Mutating a nanobody against PqqD

The target is the pyrroloquinoline quinone biosynthesis peptide chaperone PqqD from Acidobacteriaceae.

Target sequence: MIDTSNRVPQLARGCRVQSRNEDETVLLIPEGLLRLKGAAAEILAFVDGQRTVSQITDALQAQYPPEAHAQIAQEVDGFLRSLHQRSVLLFKEA

Starting nanobody, numbered sequentially along the chain: QVQLQESGGGLVQAGGSLRLSCAASGRISSFYRMGWYRQAPGKERELVATITNSGSINYADSVRGRFTIARDNAKNTVYLQMNSLNPEDTAVYYCNAVLRFPVLGVELGYWGQGTQVTVSS

Predicted starting complex, target first:
């Protein structure tokens, strides 16, 4: 599996995050919408075409106790790769 | 690429039974929750049954006692045994599976293309 930590995620064309209220955020895609739960909206707010996966991970880890940091790194990576596999997001070089 | 494939639908007479299956393919560890939803013409998609990886089950009231959900974690497969079918059960049945990233609380859902169930009177 290619290491994406130094790559820059960017939402694919036709995909965007939309806040509907304080507690409801969706990801609009050509096929419809995905409801975002937990930290998904926060992760996607960092997906700006400029931050690397490593930088997004660092920003999230700062909000959690150190013992959660390794799992957070794995979960950020897994979530972004899952969106990439669905063609919702692209990775580019930093 | 994760894909959900439903099977087991078809035409059946009222009072009959069908067993739906949904197999997940692709490189995934395991789903947190799998389940079945259905959508009749002109109606919204509604929950039928769900089952978590720990075995916690939820049924819609309209199917409780008639339908049984089960899953095979080793095969990434969920089943719906449908007994005592009536015409109101006629719908497209959709398989649903959810990945969960528990520390961050993120969930990501996948849907199958659906399988038609038609119950004749």
């Amino acid at each position: 599996m290619i290491d994406t930590s130094n790559r820059v995620p960017q939402l694919a064309r036709g995909c965007r995050v939309q806040s509907r209220n304080e507690d409801e955020t969706v990801l609009l895609i050509p096929e419809g919408l995905l409801r975002l739960k937990g930290a998904a909206a926060e992760i996607l707010a960092f997906v700006d075409g400029q931050r690397t996966v490593s930088q997004i991970t660092d920003a999230l880890q700062a909000q959690y106790p150190p013992e959660a940091h390794a799992q957070i790194a794995q979960e950020v990576d897994g979530f972004l790769r899952s969106l990439h596999q669905r063609s919702v997001l692209l990775f580019k070089e930093a | 690429q994760v894909q959900l494939q439903e099977s087991g639908g078809g035409l059946v007479q009222a009072g009959g039974s069908l067993r739906l299956s949904c197999a997940a393919s692709g490189r995934i560890s395991s789903f947190y929750r799998m389940g079945w939803y259905r959508q009749a013409p002109g109606k919204e998609r509604e929950l039928v049954a769900t089952i978590t990886n720990s075995g916690s089950i939820n049924y819609a009231d309209s199917v409780r006692g008639r339908f049984t959900i089960a899953r095979d974690n080793a095969k990434n497969t969920v089943y719906l045994q449908m007994n005592s079918l009536n015409p109101e059960d006629t719908a497209v049945y959709y398989c649903n599976a959810v990945l969960r990233f528990p520390v961050l609380g993120v969930e990501l859902g996948y849907w199958g293309q659906g399988t038609q169930v038609t119950v004749s009177s």

Every structure here is predicted, and every binding outcome is computed rather than measured.

In the binder's CDR3 loop, Tyr110 rests against the target's Arg86. Is predicted binding gained or reduced with Tyr110Phe? Greatly reduced, with no reliable bound arrangement. Only a hydroxyl is removed, and the contacts do not explain why it matters so much.

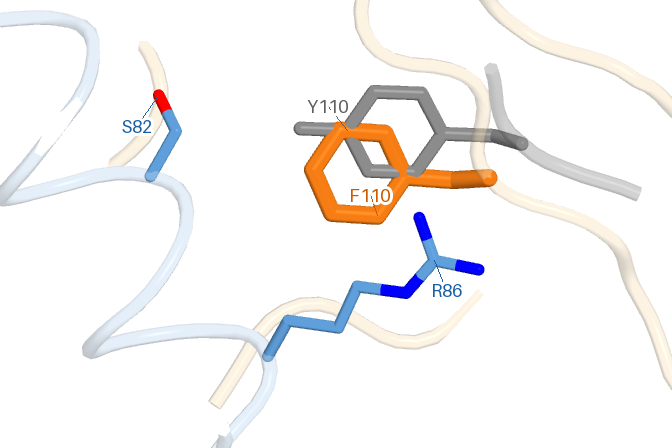
Tyr110Phe, with the old side chain gray, the new one orange, and target Ser82 and Arg86 blue. Throughout, dashed lines are the polar contacts of just the one model drawn; the discussion ignores those that don't recur across predictions.

The starting design remains the parent, the best so far. Its Phe101 lies on target Glu75, Gly78 and Phe79, and its Leu108 on target Ser82, Leu83 and Arg86. Would you tag Phe101Leu plus Leu108His better, worse or a tie? Far worse in the prediction, which cannot place the binder confidently. A smaller side chain and a more polar one may both fit this helical surface poorly.

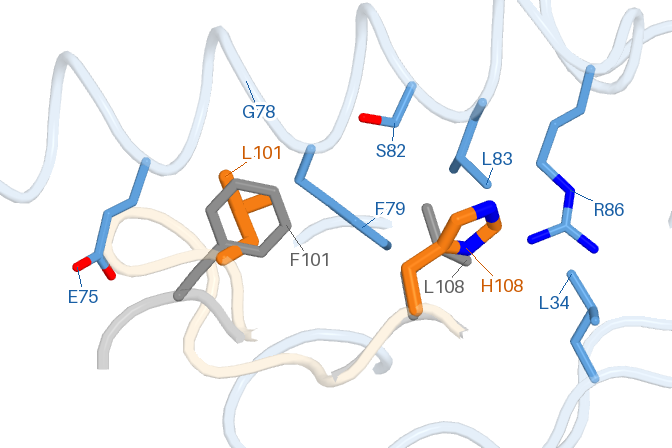
Phe101Leu and Leu108His overlaid on the parent's pose, near target Phe79, Leu83 and Arg86.

Phe101Asn replaces the same ring, while Val106Asp replaces a valine touching target Ala39, Ala40 and Phe79. Does this variant gain or lose affinity? It is predicted to lose a great deal, and its position is uncertain. Putting polar and charged groups against nonpolar surface is probably costly.

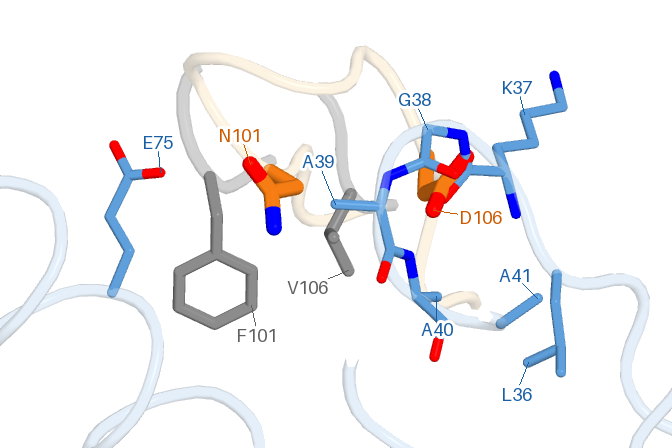
Phe101Asn and Val106Asp overlaid on the parent's pose, near target Ala39, Ala40 and Glu75.

Binder Leu104 touches target Ala39, Tyr64, Ile72 and Glu75, with backbone hydrogen bonds to Ala39 and Glu75. Is Leu104Tyr a better binder than the parent? No, it is predicted to be much poorer, with no convincing complex. The rigid, hydroxyl-tipped ring may be too large for the space.

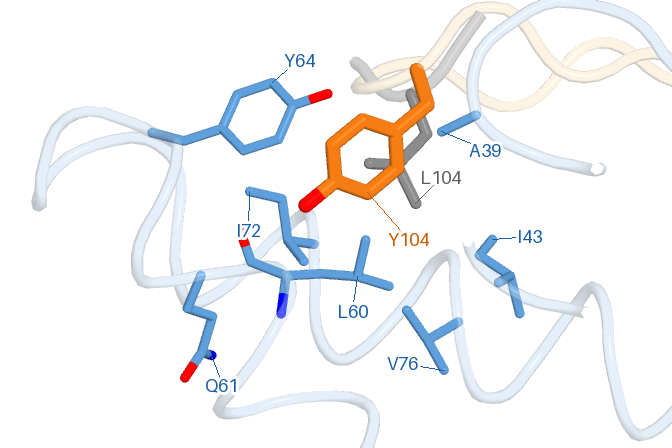
Leu104Tyr overlaid on the parent's pose, among target Ala39, Ile43, Tyr64 and Ile72.

Phe101Lys swaps the ring on target Glu75, Gly78 and Phe79 for a positive charge. Is it deleterious to binding? Yes, severely in the model, and no clear pose emerges. Any attraction to Glu75 apparently cannot replace the ring's broad packing.

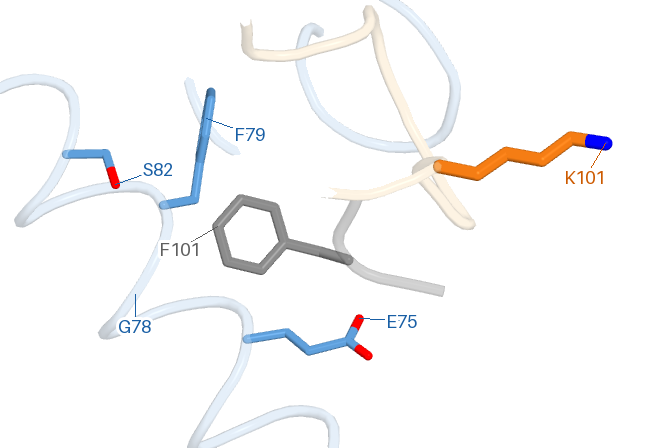
Phe101Lys overlaid on the parent's pose, beside target Glu75, Gly78 and Phe79.

Binder Pro102 only grazes target Glu75, and binder Gly105 brushes target Lys37 and Gly38. How would you rate Pro102Arg with Gly105Glu? Very harmful, most likely, as the predicted placement becomes unreliable. Proline restricts a backbone and glycine permits unusual turns, so either may help shape the loop.

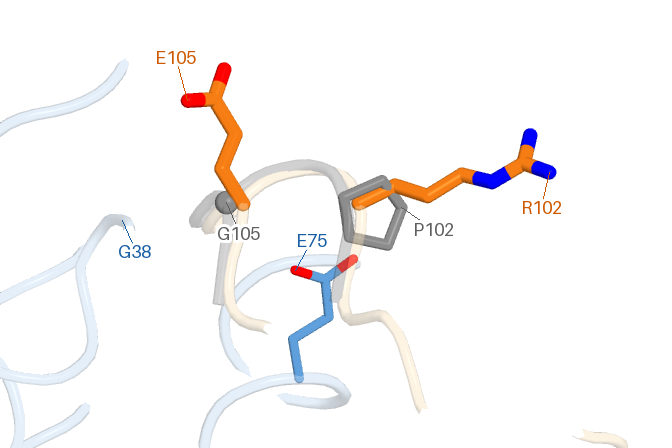
Pro102Arg and Gly105Glu, with target Gly38 and Glu75.

Val106His changes the binder's contact with target Ala39, Ala40 and Phe79, and Leu108Ile its contact with Ser82, Leu83 and Arg86. Is predicted binding gained or reduced with the pair? Sharply reduced, leaving no trustworthy contacts to inspect. Histidine's bulk and polarity or isoleucine's different branching could be responsible.

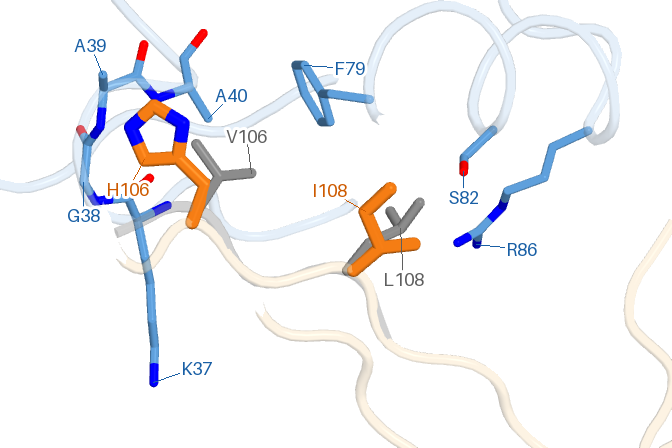
Val106His and Leu108Ile overlaid on the parent's pose, near target Ala40, Phe79 and Arg86.

Now Leu108Ile accompanies Phe101His, which changes the ring lying on target Gly78 and Phe79. Better, worse or a tie? Much worse by prediction, with the pose unresolved. Histidine may be too polar for this patch, though neither mutation is tested alone.

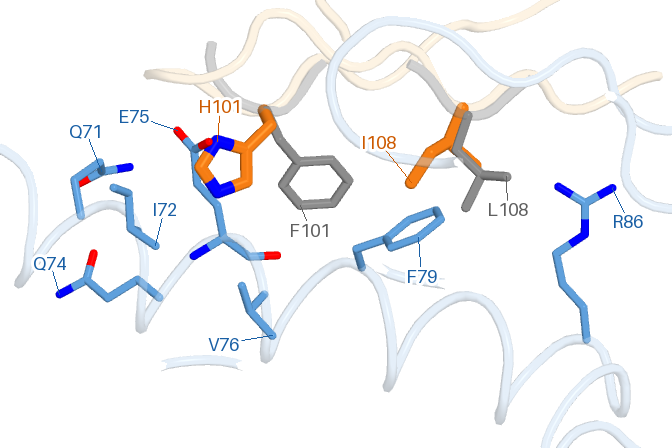
Phe101His and Leu108Ile overlaid on the parent's pose, near target Glu75, Phe79 and Arg86.

Take Phe101Asn alone, at the contact with target Glu75, Gly78 and Phe79. Does it gain or lose affinity? It loses predicted affinity. The binder sits differently, its Asn101 touching target Gly38 and bonding backbone to backbone with Ala39. The ring probably helps set the pose, and the larger loss with Val106Asp included suggests that aspartate adds harm of its own.

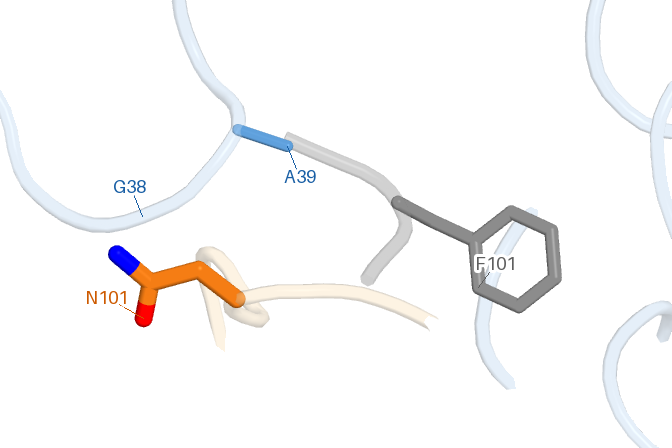
Phe101Asn beside target Gly38 and Ala39, with the parent overlaid on the variant's pose.

Binder Gly109 makes a backbone hydrogen bond to target Arg86. Is the Gly109Pro variant a better binder than the parent? Yes, it is predicted to be better, and it becomes the parent. The bond persists, so proline may help by holding the loop in a shape suited to binding.

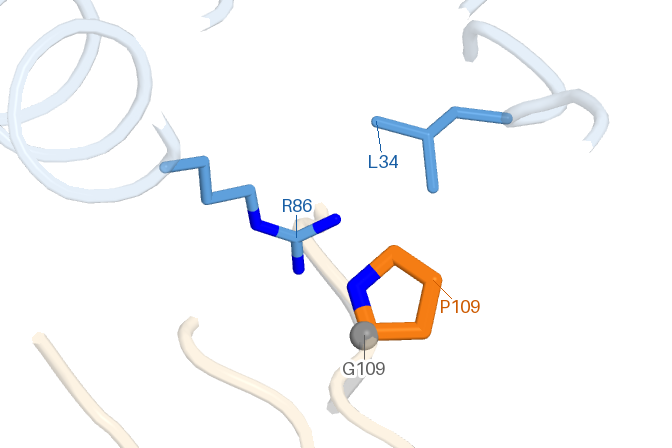
Gly109Pro, with target Leu34 and Arg86.

In this parent, Arg27 in CDR1 has a backbone hydrogen bond to target Gln85, and Leu108 lies against target Phe79 and Leu83. Is Arg27Thr with Leu108Gln deleterious? Yes, strongly so in the prediction, which finds no dependable pose. Glutamine's amide probably suits those oily neighbors poorly, although Arg27Thr may contribute.

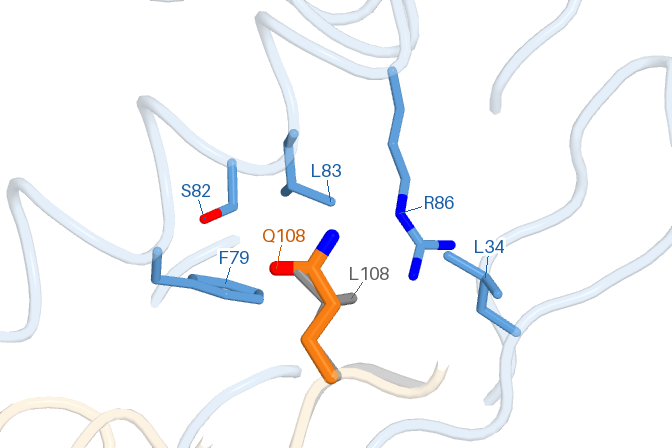
Leu108Gln overlaid on the parent's pose, near target Leu34, Phe79 and Leu83.

Binder Pro109 now holds the backbone bond to target Arg86. How would you rate Pro109Met? Most likely very harmful to predicted binding, even though the bond survives. Glycine, proline and methionine all make it, which points to proline's constrained ring as the advantage.

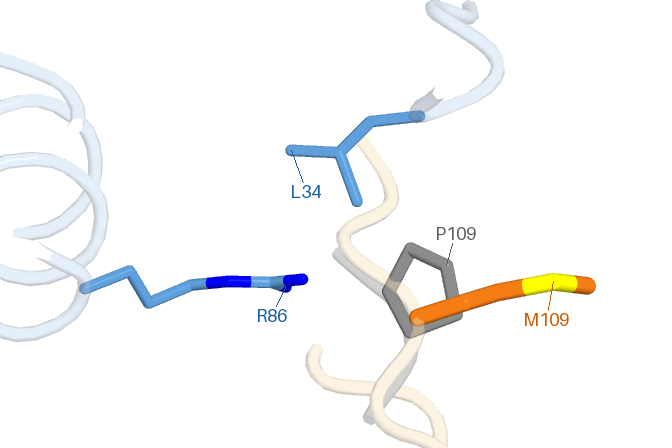
Pro109Met, with target Leu34 and Arg86.

Binder Leu99 hardly reaches target Ser82. Is predicted binding gained or reduced with Leu99Glu? Gained, and the mutation is kept. Glu99 hydrogen bonds to Ser82, and binder Pro102 settles against target Glu75. A carboxylate is a natural partner for serine's hydroxyl, which plausibly explains the gain.

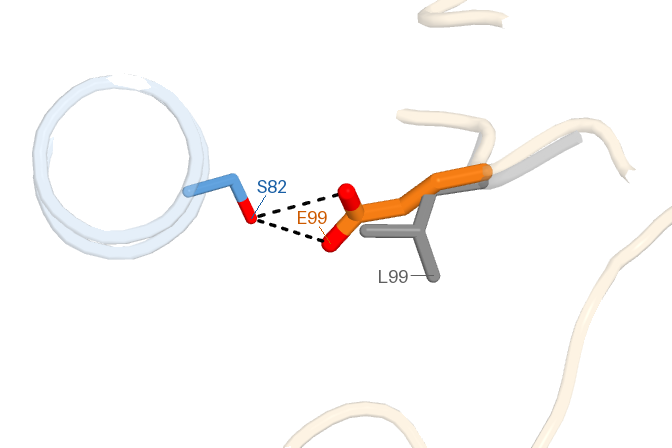
Leu99Glu, with target Ser82.

Binder Ser30 in CDR1 has no steady contact, while Val103 touches target Gln71, Ile72 and Glu75, with a backbone bond to the last. Is Ser30Glu plus Val103Leu better, worse or a tie? Better in the model, and both carry forward. Leu103 keeps those contacts, reaches target Ala68 and adds a backbone bond to Tyr64. Binder Leu104 trades target Ala39 and Tyr64 for Ile43 and Val76, and binder Val106 picks up target Leu36. Glu30 still makes no steady contact, so the longer leucine is the likelier cause, though it is not isolated.

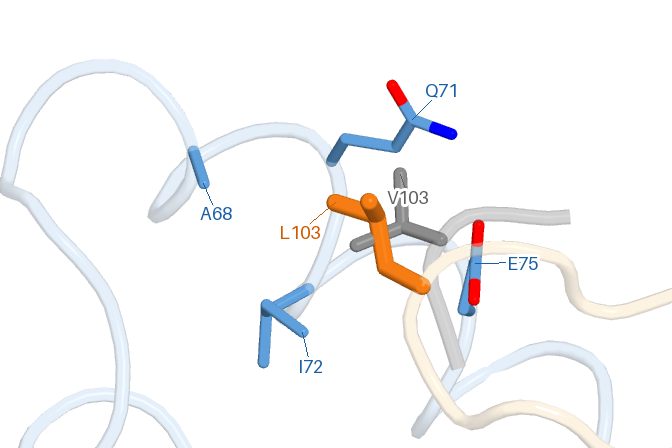
Val103Leu, with target Ala68, Gln71, Ile72 and Glu75.

Binder Glu99 bonds to target Ser82, and binder Pro102 leans on target Glu75. Does Glu99Leu with Pro102Glu gain or lose affinity? Predicted affinity falls steeply. Glu102 makes a backbone bond to Glu75, but the Ser82 bond disappears, binder Leu103 loses its bond to target Tyr64, and binder Leu104 slips from target Ile43 back to Ala39 and Tyr64. The lost bonds, a looser loop and neighboring negative charges could each contribute.

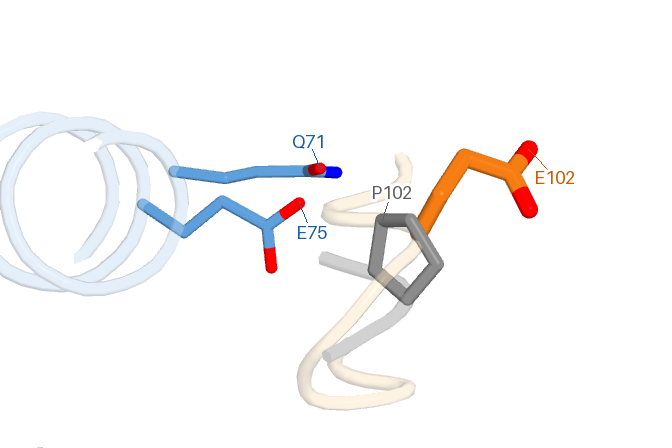
Pro102Glu, with target Gln71 and Glu75.

Binder Leu103 covers target Ala68, Gln71, Ile72 and Glu75, and binder Leu104 meets target Ile43, Glu75 and Val76. Does Leu103Met with Leu104Arg make a better binder than the parent? No, a far poorer one is predicted, with no credible pose. Burying arginine's charge is the likelier problem, but methionine cannot be cleared.

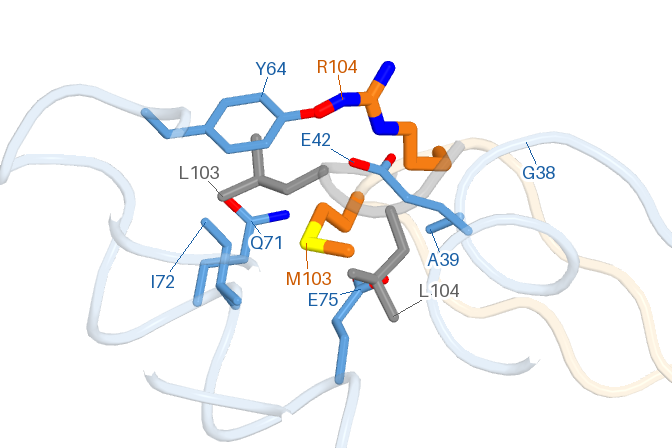
Leu103Met and Leu104Arg, with target Ala39, Tyr64, Ile72 and Glu75.

Binder Val106 nestles among target Leu36, Ala40 and Phe79. Is Val106Thr deleterious? Yes, predicted binding weakens. Threonine keeps Ala40 and Phe79 but exchanges Leu36 for target Lys37, while binder Glu107 loses its packing and backbone bond with Lys37. Since the two side chains are similar in shape, the site seems to disfavor the hydroxyl.

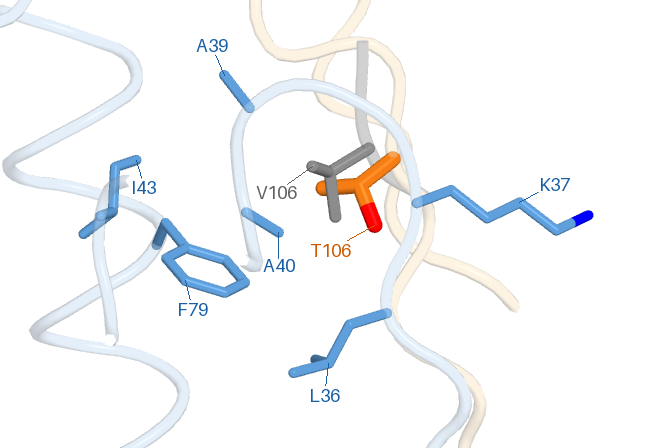
Val106Thr, with target Leu36, Lys37, Ala40 and Phe79.

Binder Phe101 still spans target Glu75, Gly78 and Phe79. How would you rate Phe101Ser? Very harmful, by prediction. Serine touches and hydrogen bonds to Glu75, but the pose shifts and the binder's bonds to target Ser82 and Tyr64 vanish. One polar contact seems a poor substitute for the ring.

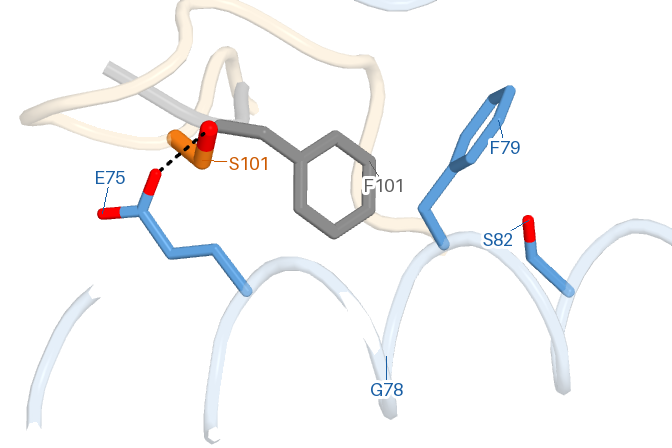
Phe101Ser, with target Glu75, Gly78, Phe79 and Ser82.

The best design overall carries Ser30Glu, Leu99Glu, Val103Leu and Gly109Pro. It is predicted to bind far better than the start, with a confidently modelled interface.

Final sequence: QVQLQESGGGLVQAGGSLRLSCAASGRISEFYRMGWYRQAPGKERELVATITNSGSINYADSVRGRFTIARDNAKNTVYLQMNSLNPEDTAVYYCNAVERFPLLGVELPYWGQGTQVTVSS

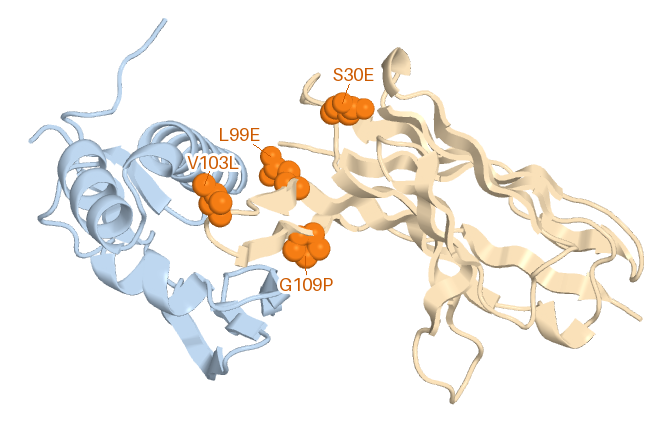
The final complex, with the target pale blue, the binder pale orange and the mutated side chains as orange spheres.

The predictions favor a binder that lays a largely hydrophobic CDR3 across the target's helices and neighboring strand. They favor phenylalanine at 101 over target Gly78 and Phe79, leucine at 103 against Ala68 and Ile72, and leucine at 104 against Ile43 and Val76. Valine at 106 suits target Leu36, Ala40 and Phe79, and leucine at 108 suits Leu34, Leu36 and Leu83, though 103 and 108 are only mutated alongside other positions.

Around that core, the favored binder has Glu99 bonding to target Ser82, Glu107 pairing backbones with target Lys37, and Pro109 and Tyr110 meeting target Arg86, with its own Pro102 and Gly105 left in place. The predictions argue against polar or charged groups in the core, even threonine at 106, and against tyrosine at 104, a flexible residue at 109 or removing the hydroxyl at 110.